Mutations in an antibody Fv against a Micromonospora BON domain-containing protein

Target, the BON domain-containing protein: MVLPWPFPDDDARPSEPSPTPPGNDDRRIAAEVTQRLNGNRLTRRQRIVVEVQNRVVILGGTVESPDVRLTAGELAWGVHGVADVCNTLRLTNRQRPRR

Starting Fv, numbered sequentially along each chain: VH: QVQLVQSGAEVKKPGSSVKVSCKASGGTISFYAVSWVRQAPGQGLEWMGWIKVGNGETNYAQKFQGRVIITADESSNTAYMELNSLKSEDTAVYYCAKHGPLFGSSGIYTFGLEMSIWGQGTMVTVSS VL: DIVLTQTPLSLPVSLGDQASISCRSSQSLLHSNGNNYLHWYLQKPGQSPKLLIYKASNRASGVPDRFSGSGSGTDFTLKISRVEAEDLGVYFCSQSLLVSPITFGAGTKLELK

All structures and outcomes here were computed, and no statement about binding rests on an experiment.

Candidate 1 combined heavy-chain E57→Q, F111→M and G112→I with light-chain Y37→F. In CDR-H2, E57 had touched target H80 and hydrogen-bonded to the G81 backbone. In CDR-H3, F111 had lain against target L70, G73, E74, W77 and V85, pairing backbones with V85, while G112 grazed W77, A83 and D84. Y37, in CDR-L1, had hydrogen-bonded to target D84. These mutations probably left the binder holding the target far less tightly, and they were dropped. No reliable pose emerged, so the loss could not be traced to any one of them.

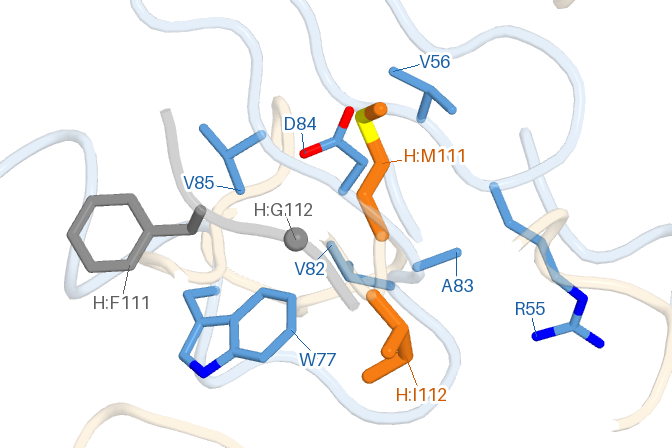
Heavy-chain F111→M and G112→I laid onto the earlier pose near target W77, A83, D84 and V85, with old side chains gray, new ones orange and target residues blue. These views use one predicted model apiece and draw its polar contacts as dashes; the text counts only contacts that most of the models share.

Candidate 2 made light-chain N33→S and V99→T. N33, in CDR-L1, had hydrogen-bonded through its backbone to target Q53, and V99, in CDR-L3, had brushed target R55 and A83. The predicted effect was a tighter hold, and this became the parent sequence, the base for further mutations. S33 only skimmed target Q53, V56 and I58, and T99 only A83. The contacts did not explain the gain.

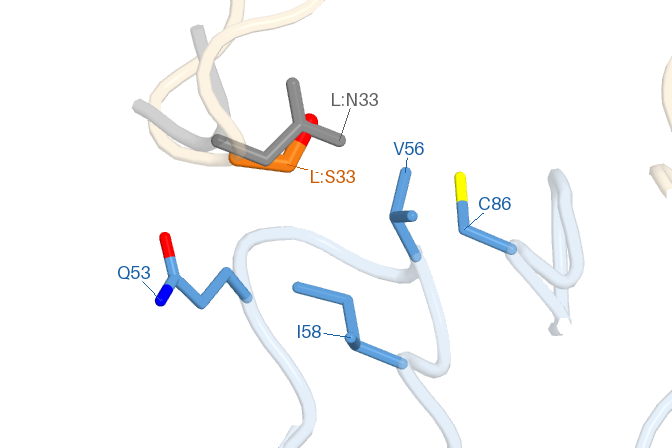
Light-chain N33→S beside target Q53, V56, I58 and C86.

Candidate 3 paired heavy-chain M115→L with light-chain Y37→F. M115, in CDR-H3, had made no lasting target contact, whereas Y37 had rested on target D84 and hydrogen-bonded to it. Binding was expected to fall, and the parent sequence stayed. L115 remained off the target, while F37 packed against target V56 and D84 without the hydrogen bond. The missing hydroxyl was the likelier cause, since a bare ring offers a carboxylate no good partner.

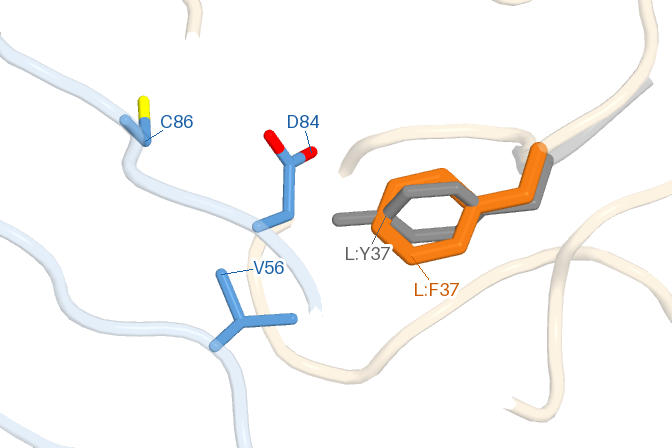
Light-chain Y37→F beside target V56, D84 and C86.

Candidate 4 introduced heavy-chain T110→M and F111→V. T110 had hydrogen-bonded to target D84 and the V85 backbone. F111 had covered target G73, E74, W77 and V85 and paired backbones with V85. Binding was presumably reduced, and neither mutation was kept. M110 leaned on target C86 without threonine's hydrogen bonds, and V111 retained only W77, which heavy-chain A33 now also touched. Valine seemed too short to bridge the target's helix and strand, and methionine had no hydroxyl for D84.

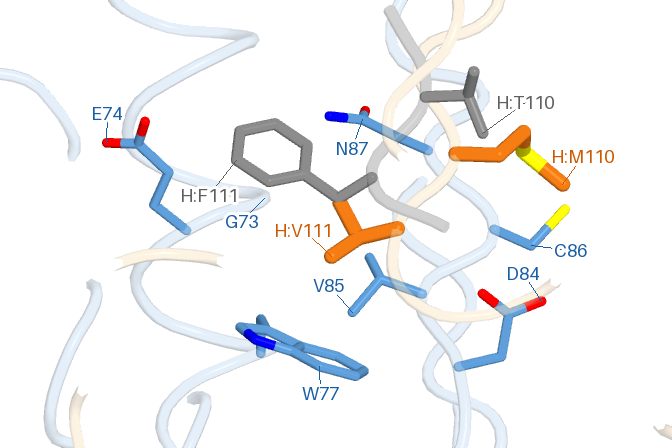
Heavy-chain T110→M and F111→V with target G73, E74, W77 and D84 through N87.

Candidate 5 carried heavy-chain F31→L, E114→Q and S116→P with light-chain S100→Y. F31, in CDR-H1, had packed against target E74 and made a backbone hydrogen bond to W77. E114, in CDR-H3, had sat near the similarly charged target D84, and neither serine had a lasting contact. This variant was predicted to be a stronger binder and became the parent sequence. None of the new residues touched the target steadily, but heavy-chain Y32 now lay against target E74 and hydrogen-bonded to it, and heavy-chain A33 met W77. Relief of charge repulsion and a resettled CDR-H1 were both plausible reasons.

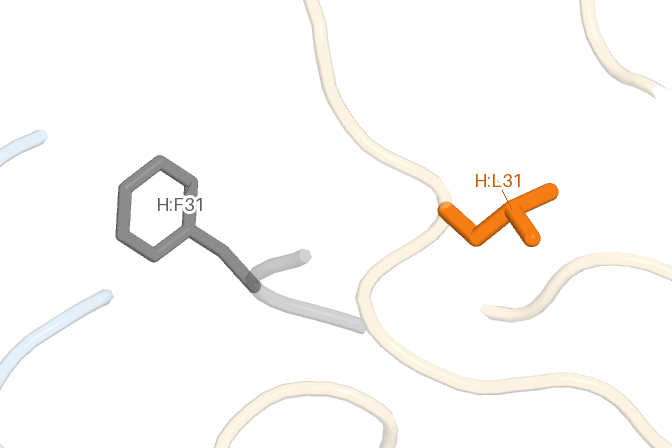
Heavy-chain F31→L, with the old binder laid onto the new pose and no target residue near enough to draw.

Candidate 6 made heavy-chain K52→V and light-chain Y37→A. K52, in CDR-H2, had lain along target W77 and hydrogen-bonded to the backbones of W77, V79 and V82. Y37 had bonded to target D84. The modelled grip was far looser than that of the parent sequence, which stayed. No dependable pose was found. Lysine's ammonium group suits the exposed carbonyls where a helix ends, and neither valine nor alanine could supply the side-chain hydrogen bonds that had been removed.

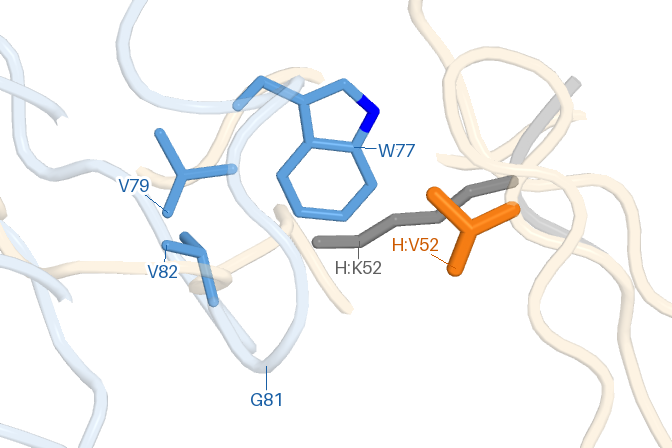
Heavy-chain K52→V laid onto the earlier pose near target W77, V79, G81 and V82.

Candidate 7 combined heavy-chain Y109→F with light-chain Y37→I. Y109, in CDR-H3, had touched target L70 and N87 and paired backbones with N87, while Y37 had held target D84. The pair probably weakened binding and was set aside. F109 lay against target R69 and N87 without the backbone pairing, and I37 lost steady contact. Heavy-chain F103 reached target L70, but heavy-chain Y32 let go of target E74 and heavy-chain T110 lost its bond to D84. Stripping hydrogen-bond partners from these acids may have outweighed the new packing.

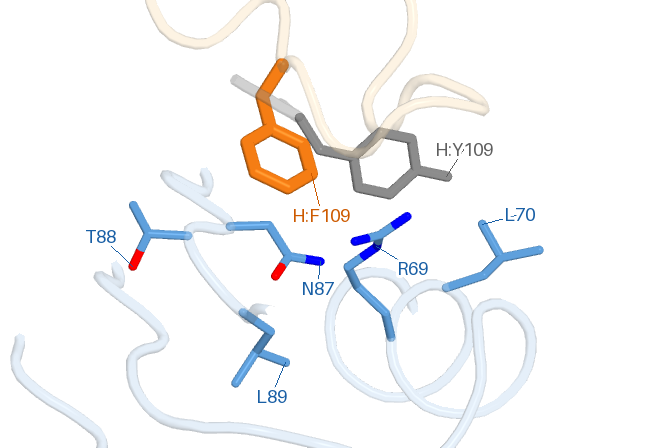
Heavy-chain Y109→F beside target R69, L70, N87, T88 and L89.

Candidate 8 introduced heavy-chain E57→R and F111→R. E57 had met target H80 and the G81 backbone, and F111 had spanned target G73, E74, W77 and V85. The computed hold was far looser, so both were dropped. No pose could be trusted. Reversing a charge at the target's loop while burying another against its helix may have been too disruptive.

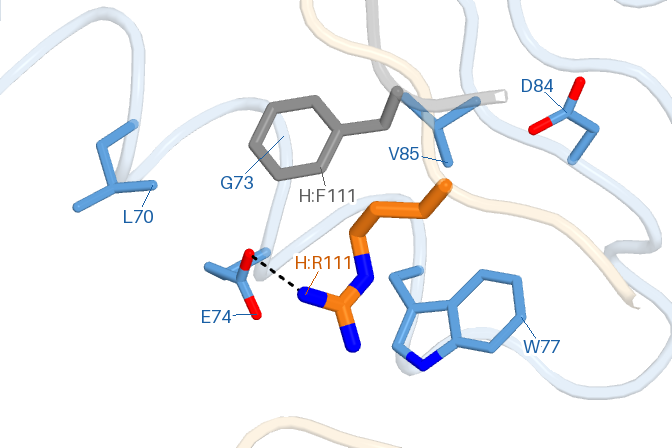
Heavy-chain F111→R with target L70, G73, E74, W77, D84 and V85.

Candidate 9 paired heavy-chain F103→Y with F111→R. F103, in CDR-H3, had no steady target contact, while F111 had bridged the target's helix and V85. Binding was expected to fall, and the parent sequence stood. Y103 stayed clear of the target. R111 formed a salt bridge with target E74, touched W77 and made a backbone hydrogen bond to D84, but lost G73 and V85. Heavy-chain Y32 also lost target E74, and heavy-chain Y109 lost L70. A salt bridge apparently could not replace the ring's fit. The survival of a pose here hinted that E57→R had added to the damage in candidate 8.

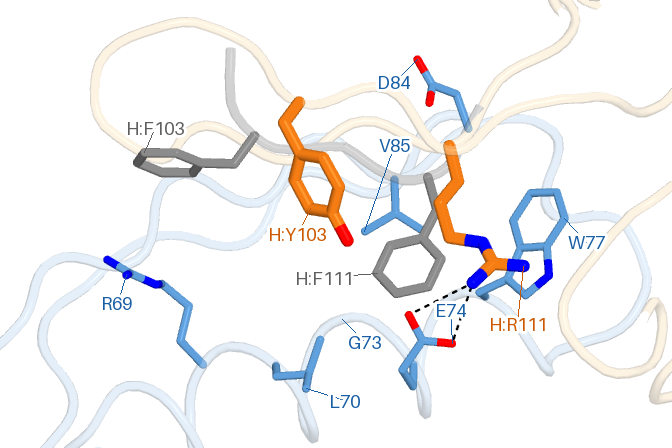
Heavy-chain F111→R and F103→Y with target R69, L70, G73, E74, W77, D84 and V85.

Candidate 10 carried heavy-chain A33→G, N55→D and F103→P with light-chain Y37→F. A33 had touched target W77, N55 in CDR-H2 had hydrogen-bonded to the target G78 backbone, F103 had no steady contact, and Y37 had bonded to target D84. Binding was presumably much reduced, and the set was discarded. The pose shifted, with G33 only grazing target W77, D55 skimming G78 through H80, and P103 still off the target. F37 again packed against target V56 and D84 without a hydrogen bond, and heavy-chain Y32 lost target E74. Aspartate, like phenylalanine, lacks a side-chain donor, which may have cost the binder its anchors at both target G78 and D84.

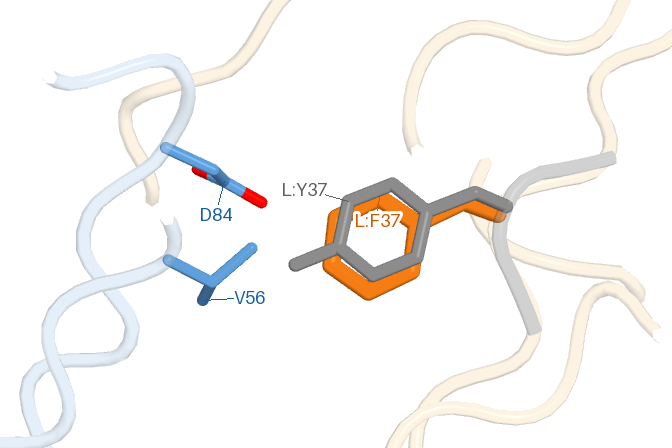
Light-chain Y37→F near target V56 and D84, with the old binder laid onto the new pose.

Candidate 11 made heavy-chain Y32→L and F103→P. Y32 had rested on target E74 and hydrogen-bonded to it, and F103 had no lasting contact. The variant was a weaker predicted binder than the parent sequence and was not kept. L32 merely brushed target W77, and P103 stayed away. Heavy-chain F111 gained a backbone bond to target D84, but heavy-chain T110 lost its bonds to D84 and V85, and heavy-chain Y109 left L70. Leucine could not bond to E74, and proline may have bent CDR-H3 unfavorably.

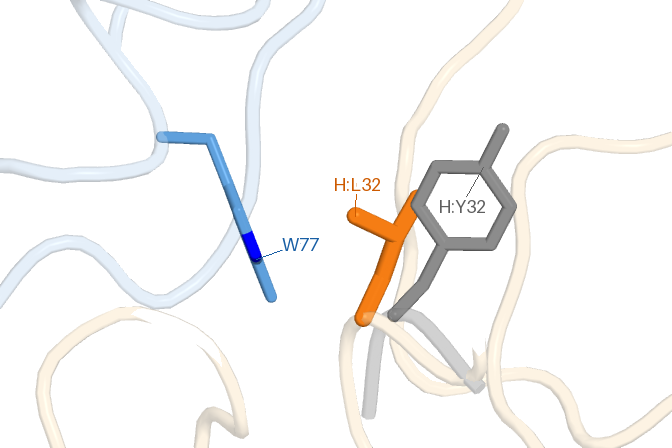
Heavy-chain Y32→L near target W77, with the old binder laid onto the new pose.

Candidate 12 combined heavy-chain F111→P with light-chain S33→G. F111 had packed against the target helix and paired backbones with V85, and S33 had by then formed a backbone hydrogen bond to target Q53. The modelled grip became far looser, and the parent sequence stayed. In a shifted pose, P111 kept only target W77, and G33 grazed Q53 and I58. Heavy-chain Y109 lost its pairing with target N87, and heavy-chain Y32 lost E74. Proline has neither an aromatic ring nor a backbone NH, so it probably undid both the packing and the strand pairing.

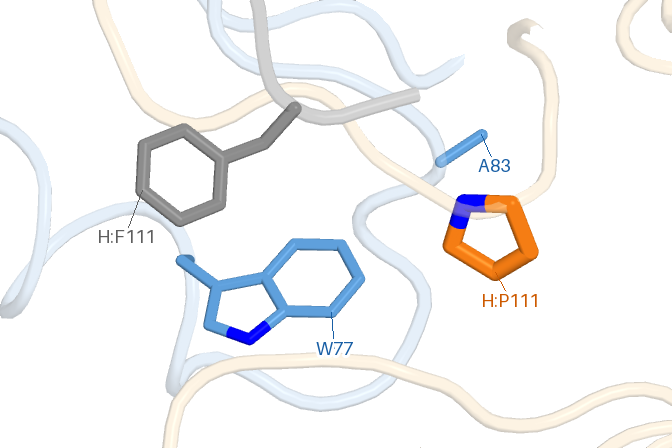
Heavy-chain F111→P near target W77 and A83, with the old binder laid onto the new pose.

Candidate 13 introduced heavy-chain N55→D, F103→I and I108→T with light-chain L98→G. N55 had bonded to the target G78 backbone, F103 and I108 had no steady contacts, and L98, in CDR-L3, had packed against target A83. These mutations probably left binding far weaker, and none was kept. D55 again lost the hydrogen bond, I103 stayed clear, and T108 grazed target N87. G98 traded its packing for a backbone bond to target R55, while heavy-chain T110 lost its bond to V85. As in candidate 10, a negative charge near the helix's terminal carbonyls was a suspect, though not an isolated one.

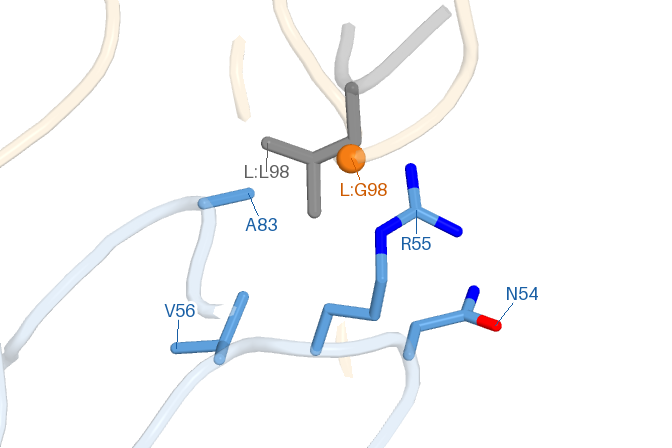
Light-chain L98→G beside target N54, R55, V56 and A83.

Candidate 14 made heavy-chain K52→R and T110→S. K52 had bonded to the backbones of target W77, V79 and V82, and T110 to target D84 and the V85 backbone. The predicted hold was far looser, and the parent sequence remained. R52 kept target W77 and V82 but missed V79, and S110 only brushed D84 and V85. Shape seemed to matter even with similar chemistry: the flat guanidinium may have fitted the carbonyls less well, and threonine's methyl may have helped orient its hydroxyl.

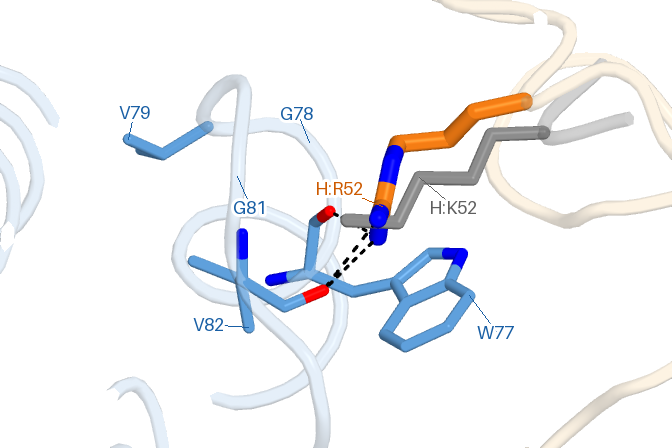
Heavy-chain K52→R with target W77, G78, V79, G81 and V82.

Candidate 15 paired heavy-chain A33→G with G104→D. A33 had packed against target W77, and G104, in CDR-H3, had no steady contact. Binding was expected to rise, and this became the parent sequence. G33 only skimmed target W77, and D104 stayed off the target. Heavy-chain L31 gained a backbone hydrogen bond to W77, while heavy-chain Y32 kept its bond to target E74 but stopped packing against it. Glycine may have let CDR-H1 settle differently, although the contacts did not clearly explain the gain. The result suggested that A33→G alone had not sunk candidate 10.

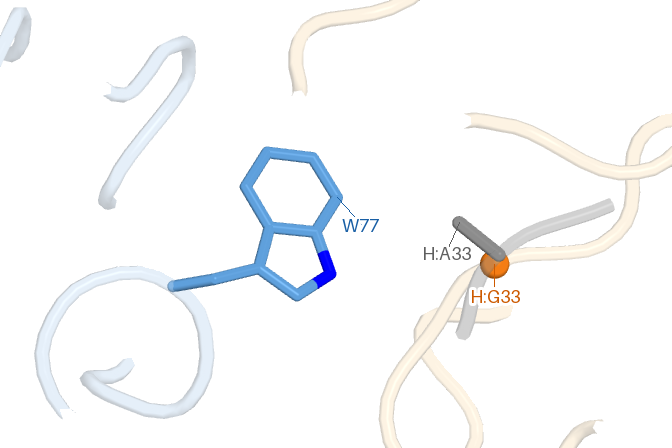
Heavy-chain A33→G beside target W77.

Candidate 15 was the best design overall, predicted to bind far better than the start, with an interface modelled at moderate confidence. It carried heavy-chain F31→L, A33→G, G104→D, E114→Q and S116→P, and light-chain N33→S, V99→T and S100→Y.

Final sequence: VH: QVQLVQSGAEVKKPGSSVKVSCKASGGTISLYGVSWVRQAPGQGLEWMGWIKVGNGETNYAQKFQGRVIITADESSNTAYMELNSLKSEDTAVYYCAKHGPLFDSSGIYTFGLQMPIWGQGTMVTVSS VL: DIVLTQTPLSLPVSLGDQASISCRSSQSLLHSSGNNYLHWYLQKPGQSPKLLIYKASNRASGVPDRFSGSGSGTDFTLKISRVEAEDLGVYFCSQSLLTYPITFGAGTKLELK

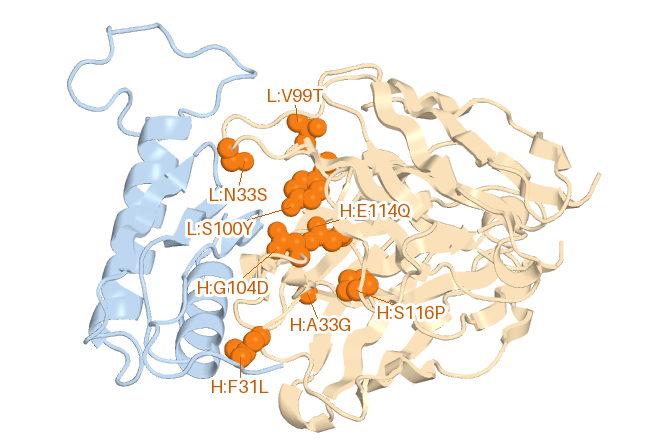
The final complex, with the target pale blue, the binder pale orange and side chains that differ from the start as orange spheres.

No mutation was tested alone, so the lessons for individual positions are inferences. The predictions favored a CDR-H3 running along the target's strand, with heavy-chain Y109 and F111 pairing backbones with target N87 and V85. They favored phenylalanine at heavy-chain 111, across target G73, E74 and W77, and tyrosine at 109, against R69 and L70. Target D84 was best met by the hydroxyls of heavy-chain T110 and light-chain Y37 and the charge of light-chain K55, and target E74 by heavy-chain Y32. At the helix's end and the loop beyond, the preferred heavy-chain residues were K52 and N55 as donors to the target backbone, with E57 at target H80 and G81. Light-chain H31, S32 and L98 covered the patch around target Q53 and N54.

The predictions argued against removing hydrogen-bond donors from these sites, against a smaller, charged or proline residue at heavy-chain 111, and against aspartate at heavy-chain 55 or, more tentatively, an acid near target D84. Even lysine to arginine and threonine to serine fared badly together. The favored designs kept this core intact and varied the residues around it.